User: Which surface does this minibinder cover on its target, a YCII-related domain-containing protein from Actinomycetes?

Target sequence: MKYLLLIYNNSAADPDPEARLQGHVTLFKELNEAGTVLSSAALGGAGVQTVRTHGRGGAPAVTDGPFLEAKELLAGYYLVDCETPEEAAAIAARIPCGVGGAVEIRPVNEAVTDAVRGDAPYRI

Starting binder: MSRRRRRRRRRRERRREREDEAFLFYAMDMFNEIVELIRRGNPEEAERLMERLMREAQGYSPALRRLMQLLDDYFREILERHRRRQQ

The predicted pose of the binder on its target:
Amino acid sequence: MKYLLLIYNNSAADPDPEARLQGHVTLFKELNEAGTVLSSAALGGAGVQTVRTHGRGGAPAVTDGPFLEAKELLAGYYLVDCETPEEAAAIAARIPCGVGGAVEIRPVNEAVTDAVRGDAPYRI
Amino acid sequence: MSRRRRRRRRRRERRREREDEAFLFYAMDMFNEIVELIRRGNPEEAERLMERLMREAQGYSPALRRLMQLLDDYFREILERHRRRQQ
Repeated sequence: MKYLLLIYNNSAADPDPEARLQGHVTLFKELNEAGTVLSSAALGGAGVQTVRTHGRGGAPAVTDGPFLEAKELLAGYYLVDCETPEEAAAIAARIPCGVGGAVEIRPVNEAVTDAVRGDAPYRI
Repeated sequence: MSRRRRRRRRRRERRREREDEAFLFYAMDMFNEIVELIRRGNPEEAERLMERLMREAQGYSPALRRLMQLLDDYFREILERHRRRQQ
């Protein structure tokens, strides 16, 4: 089953960015040996926008910022292929997201995704 | 020198850190494609892509370049294992 691991940082307080990046490399190497990582990216905090569409023919509304406002910012993701949700949680626990950060785990809806994509590889 | 100069220096440092992080994640994602090329029997293309990543990494901090060297070392291990299986 595929899981999207959403990394939220409280970014102003990263005391050792090099150690955090090293933690990502170490984790990536282990996951790659297992064939677990499908995709990953760091996500920007600047330039985030939200687009809303109106069903009555109004023009789309574009506003700055994320749809849901929170102190923690979505800073990156891993897409992983695991056999169990316990495995996904164990991976998430190893993600170095810093003080006040968190990882949100979302299972991918594979029934809908498979109906659209088939065997197409995941791409950024 | 003032708070203003210190704030500007800290902003530049954070920008470089974000750029390093963005490149590292890009490189890790490309690494998945590189390994897949080896599995499909195309190690020459895999080597070209890994070499491109290492060239691109030269524009980043020394810390990032060290981390990229670890990824390149790992790539070479994978390539060696692949070659042994072909015997």

Model: The binder's first and third helices cover a helical stretch of the target, from P17 to E33, and the neighbouring strand around S39 to A42. Target L21, V25 and F28 form a hydrophobic strip with charged residues at either end. All structures and binding effects here are computed, not measured. Each variant is compared with the template, the best design so far.

User: Binder F25, in helix 1, rests against target H24, S40, A41, A42 and Y78. Does binding get worse or better with F25M?

Model: Much worse, by prediction, with no reliable bound pose. Flexible methionine probably cannot replace a flat, rigid ring between the target's helix and sheet.

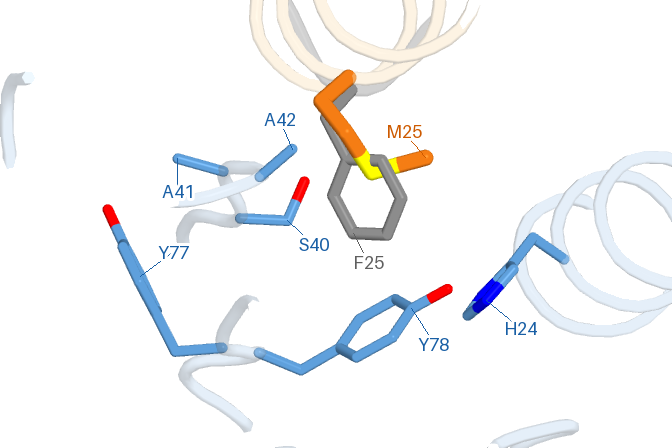
F25M on the template's pose, old side chain gray and new orange, with target H24, S40, A42 and Y78 in blue. Only one of the repeated predictions is pictured each time, with dashes for its possible hydrogen bonds; the text follows the consensus of the predictions, so the two can differ.

User: Binder E21, a turn earlier, forms a salt bridge with target R20 and touches L21. Does E21M leave binding intact?

Model: No, predicted binding is badly impaired, and the binder's placement becomes uncertain. Losing the charge that pairs with target R20 is a likely cause.

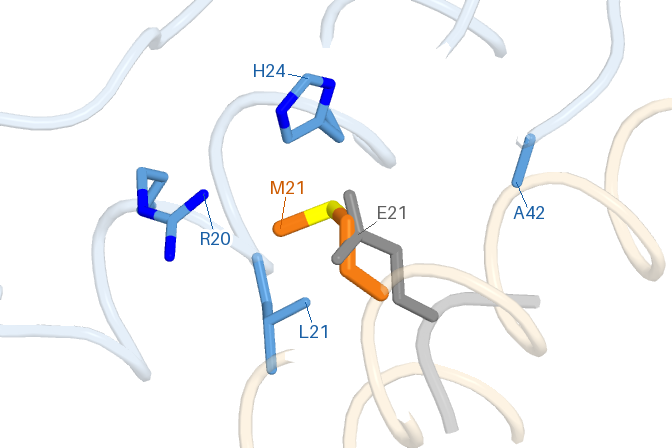
E21M beside target R20, L21, H24 and A42.

User: Binder L24, in helix 1, lies on target L21 and V25. What verdict would you give L24A?

Model: Unfavourable; modelled binding drops sharply, and no convincing complex emerges. Alanine is probably too short to cover that hydrophobic patch.

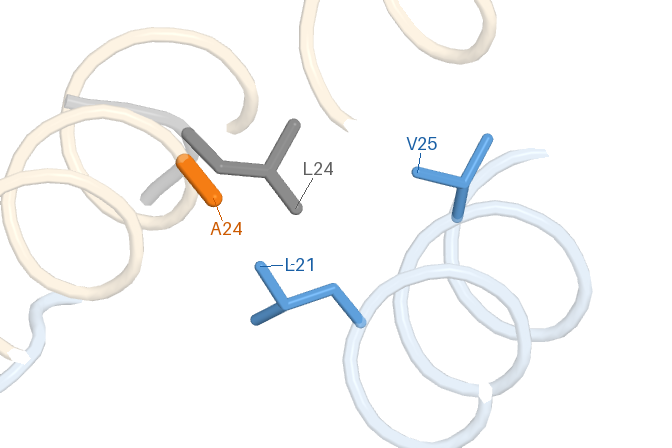
L24A on the template's pose, with target L21 and V25.

User: Binder A63, in helix 3, touches target E18. Does A63D make the binder stickier?

Model: No, it is predicted to be far less sticky, without a settled pose. Aspartate would put a negative charge beside the target's glutamate, suggesting repulsion.

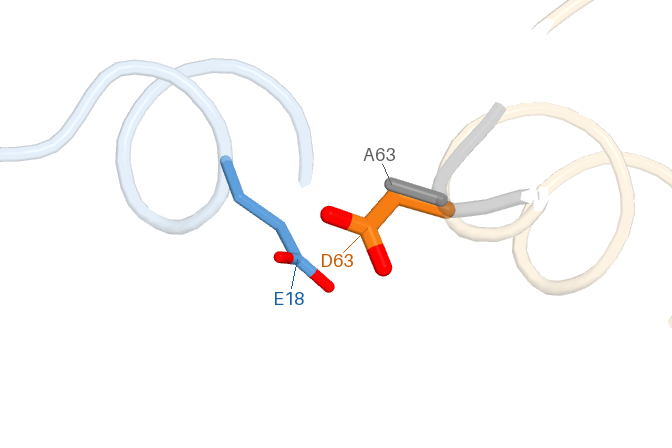
A63D on the template's pose, with target E18.

User: Binder R81, late in helix 3, makes a salt bridge to target E33. Should I worry about R81H?

Model: Yes, binding is predicted to worsen greatly, and the binder's position is in doubt. Histidine, shorter and mostly neutral, probably cannot maintain the bridge.

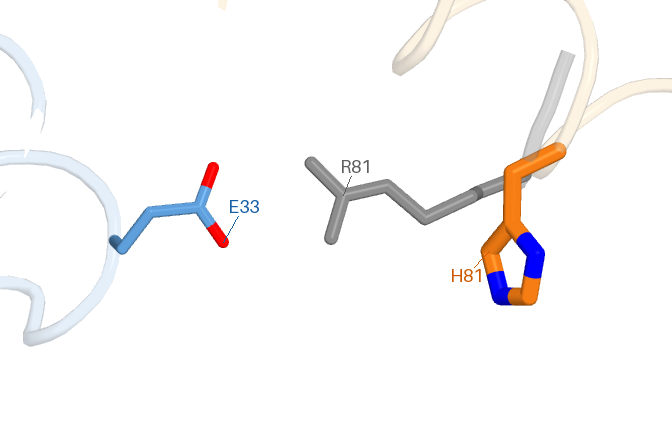
R81H on the template's pose, with target E33.

User: Binder D29, in helix 1, hydrogen-bonds to target S39 and the backbone of S40. Is binding worse or better with D29M?

Model: Much worse, the prediction suggests, with no clear binding mode. Methionine is a poor hydrogen-bond acceptor, so this tie to the strand is probably lost.

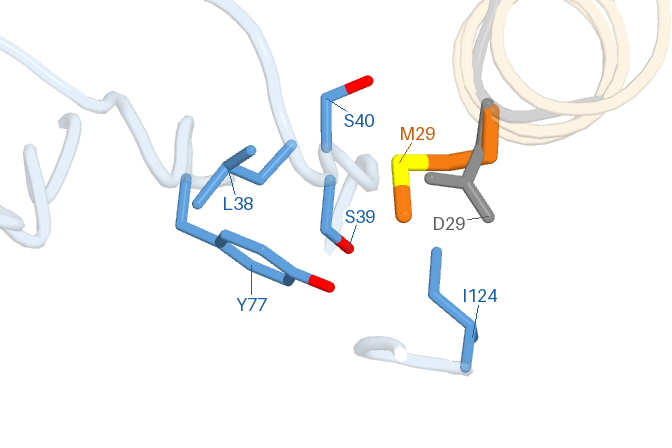
D29M on the template's pose, with target L38, S39 and S40.

User: Next door, binder M28 leans on target F28. Does M28I leave binding intact?

Model: No, computed binding suffers heavily, and the interface is unresolved. Isoleucine is also hydrophobic, but it branches near the backbone and may lack methionine's flexible reach.

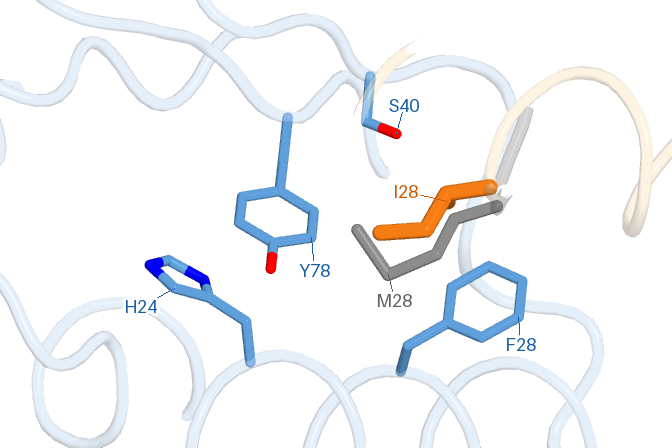
M28I on the template's pose, with target H24, F28 and Y78.

User: Back at binder F25, which meets target H24, Y78 and the strand from S40 to A42, what is the verdict on F25K?

Model: Unfavourable; predicted binding falls steeply, with no trustworthy pose. Lysine gives up the ring and probably brings a charge into a partly buried site.

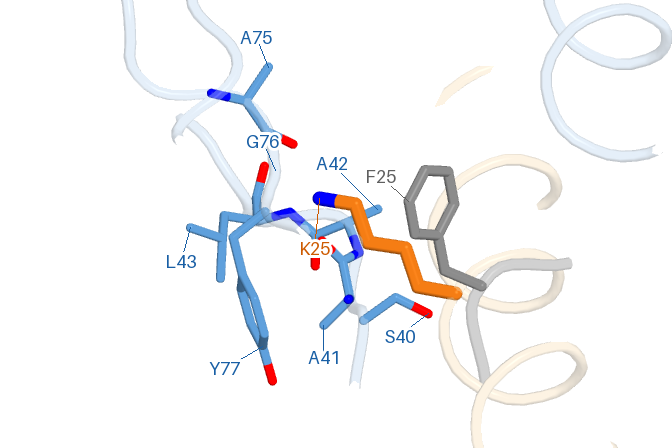
F25K on the template's pose, with target S40, A41, A42 and Y77.

User: And at binder L24, over target L21 and V25, does L24F make the binder stickier?

Model: No, it is expected to be much less sticky, and its orientation is unclear. The ring may be too bulky. Since alanine also fares badly, the site seems to need leucine's size and shape as well as hydrophobicity.

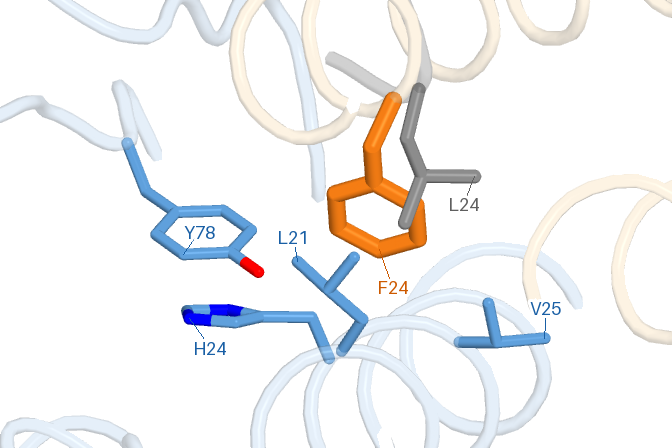
L24F on the template's pose, with target L21, H24, V25 and Y78.

User: F25Y adds a hydroxyl to the binder ring that lies against target S40 to A42. Should I worry about it?

Model: Yes, binding is predicted to be far worse, with no dependable complex. The hydroxyl may crowd the target's sheet or be buried without a partner, which hints at a snug fit around phenylalanine.

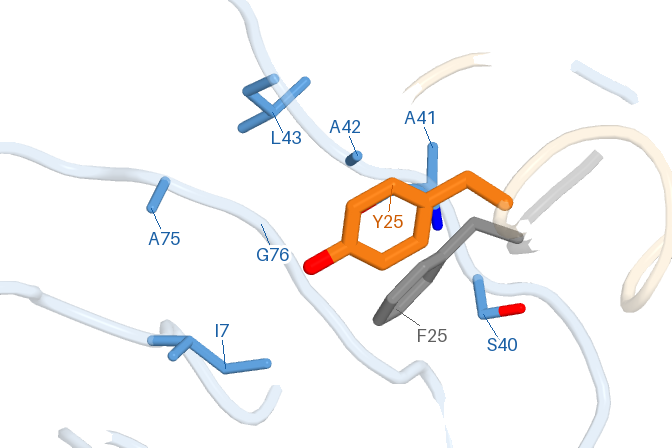
F25Y on the template's pose, with target I7, S40, A41 and A42.

User: Is binding worse or better with L24H, again replacing the leucine that covers target L21 and V25?

Model: Much worse in the prediction, which leaves the pose unsettled. A flat, polar ring is probably a poor match for those two aliphatic side chains.

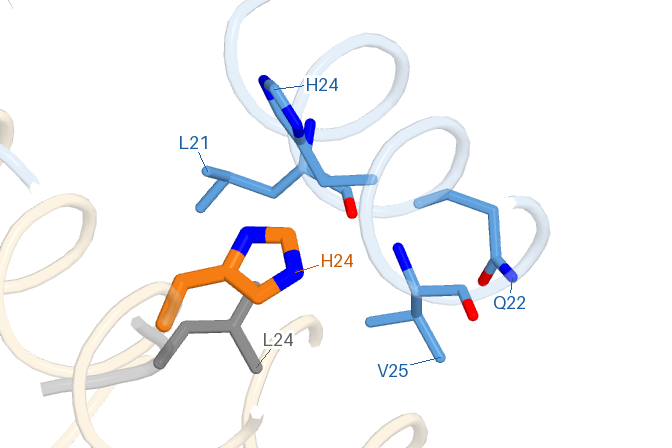
L24H on the template's pose, with target L21, Q22, H24 and V25.

User: Binder L71, in helix 3, presses against target F28. Does L71Y leave binding intact?

Model: No, modelled binding is severely impaired, and the new contacts cannot be assigned. Tyrosine may be too large for the space beside target F28, which binder M28, F31 and N32 also touch.

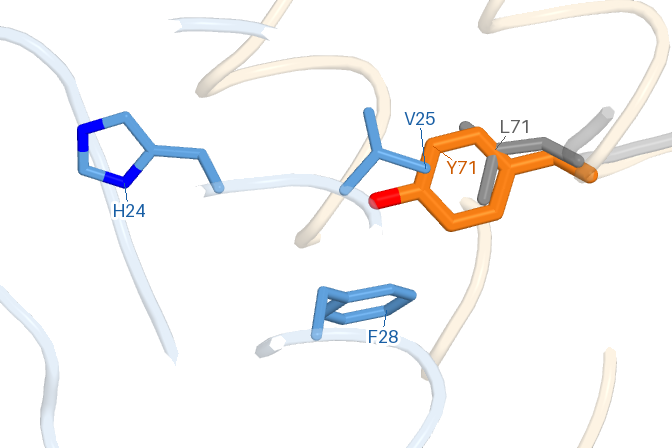
L71Y on the template's pose, with target H24, V25 and F28.

User: What verdict would you give D29P, at the binder aspartate that hydrogen-bonds to target S39 and S40?

Model: Unfavourable; computed binding goes far down, with no credible placement. Like methionine, proline cannot supply aspartate's hydrogen bonds, and it may also kink helix 1.

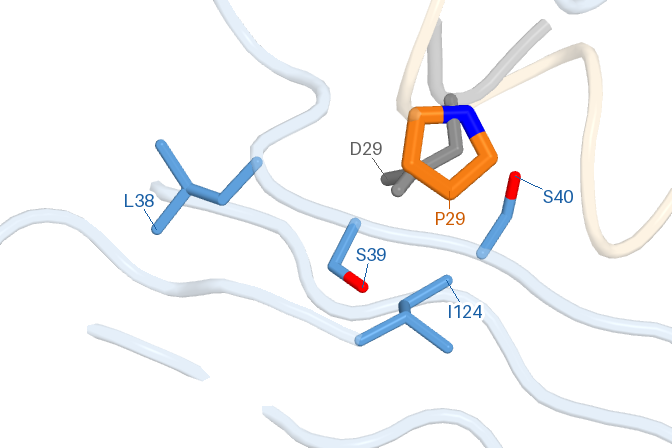
D29P on the template's pose, with target L38, S39 and S40.

User: Binder L67, in helix 3, contacts target L21, Q22 and V25. Does L67T make the binder stickier?

Model: Yes, it is predicted to be much stickier, and this variant becomes the template. T67 keeps target L21 and Q22 but lets go of V25, and the pose shifts. Binder E21 gains a hydrogen bond to target N9, binder M28 reaches target H24, and binder L70 meets target Q22. Meanwhile, binder E21 leaves target L21, and binder F25 leaves target S40 and A41. The smaller side chain may let the helices settle differently, so the benefit probably comes from across the interface.

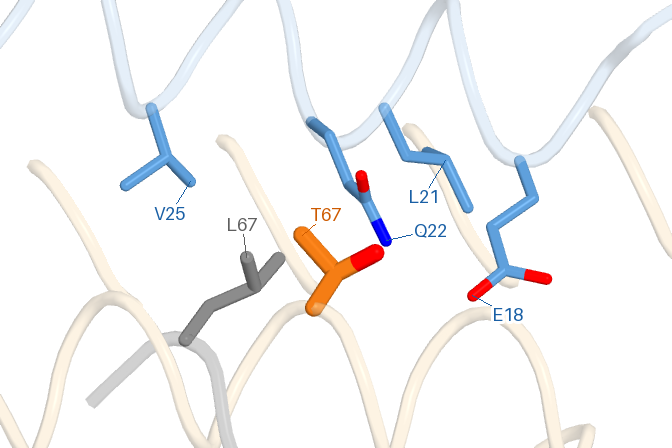
L67T beside target E18, L21, Q22 and V25.

User: Binder Y26, in helix 1, only grazes target A42. Should I worry about Y26F?

Model: No, it leaves predicted binding about the same, and the template keeps tyrosine. F26 still just brushes target A42, while binder Y74 picks up packing against target N32. The hydroxyl seems to matter little at this edge of the interface.

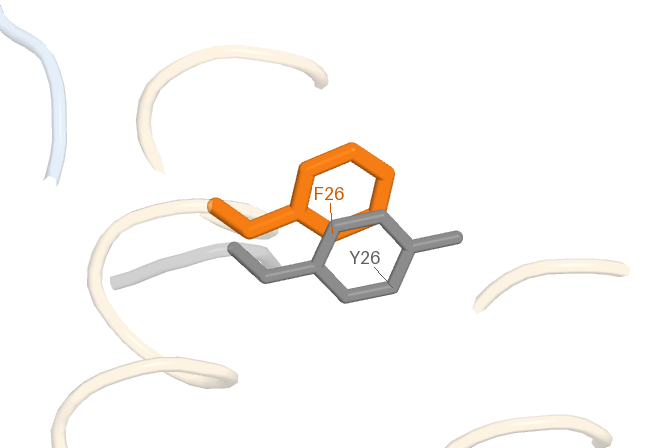
Y26F, with no target residue near enough to be drawn.

User: Binder M28 now touches both target H24 and F28. Is binding worse or better with M28V?

Model: Much worse, as modelled, with no well-defined complex. Valine is probably too short to span both rings. Together with the isoleucine variant, this suggests a need for a long, unbranched side chain.

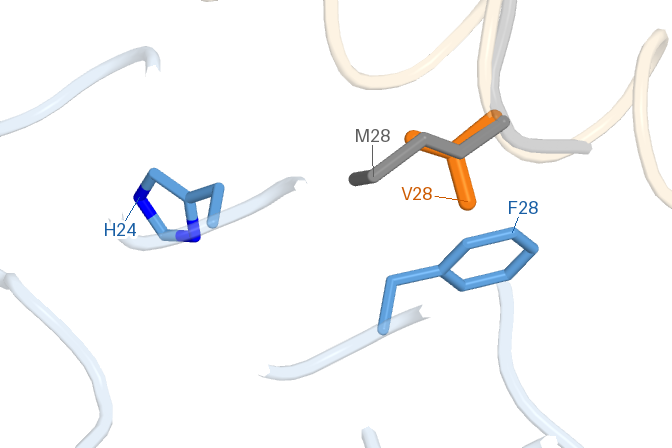
M28V on the template's pose, with target H24 and F28.

User: Binder E17, in helix 1, sits against target P17. Does E17D leave binding intact?

Model: Yes, predicted binding is essentially untouched, and the mutation is not carried forward. D17 still meets target P17, and binder T67 gains a contact with target V25. Either acid seems long enough here.

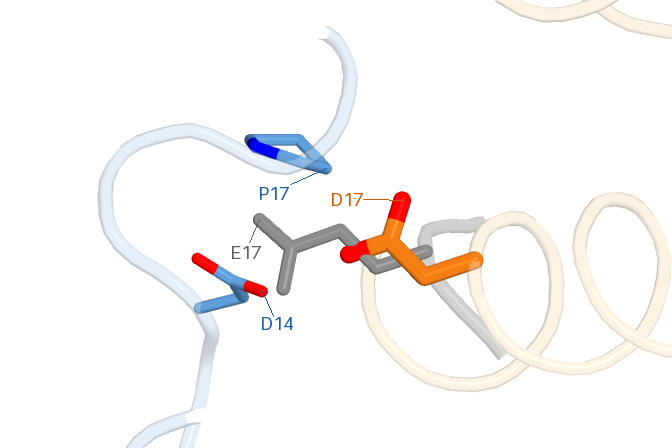
E17D beside target D14 and P17.

User: Binder N32, in helix 1, rests on target F28 in the template. What is the verdict on N32I?

Model: Favourable; predicted binding goes up greatly, and this becomes the template. I32 keeps target F28 and adds V37 and L38. Binder F25 gains packing against target A41 and Y78, plus a hydrogen bond from its backbone to target S40, while binder L71 loses touch with target V25. Isoleucine probably extends the hydrophobic contact toward the strand and seats helix 1 more closely.

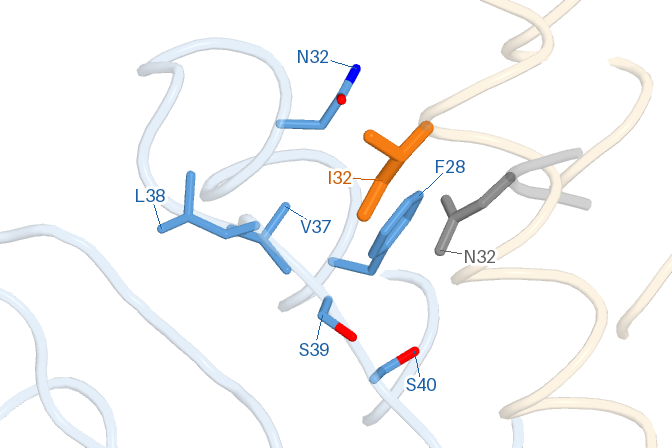
N32I beside target F28, N32, V37 and L38.

User: Which design is best overall?

Model: The one carrying L67T and N32I. It is predicted to bind far better than the starting binder, with a confidently modelled interface.

Final binder: MSRRRRRRRRRRERRREREDEAFLFYAMDMFIEIVELIRRGNPEEAERLMERLMREAQGYSPALRRTMQLLDDYFREILERHRRRQQ

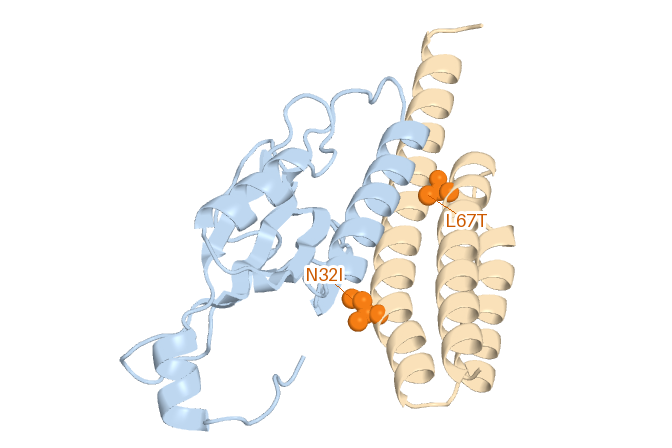
The final complex, target pale blue and binder pale orange, with the L67T and N32I side chains as orange spheres.

User: What does this target want from a binder?

Model: The predictions favour a closely fitted hydrophobic centre. On helix 1, that means leucine at 24 over target L21 and V25, phenylalanine at 25 against the sheet, methionine at 28 across target H24 and F28, and isoleucine at 32 reaching target V37 and L38. On helix 3, they favour leucine at 71 and the smaller threonine over leucine at 67.

Around that centre, they favour matched polar partners: binder E21 with target R20 and N9, binder D29 with target S39 and S40, and binder R81 with target E33. Binder positions 17 and 26 tolerate the conservative mutations tried.

The predictions argue against removing those polar partners, placing an acid at binder 63 beside target E18, or using isoleucine or valine at 28. They also disfavour alanine or rings at 24, tyrosine at 71, and every replacement tried for F25, even one that adds only a hydroxyl.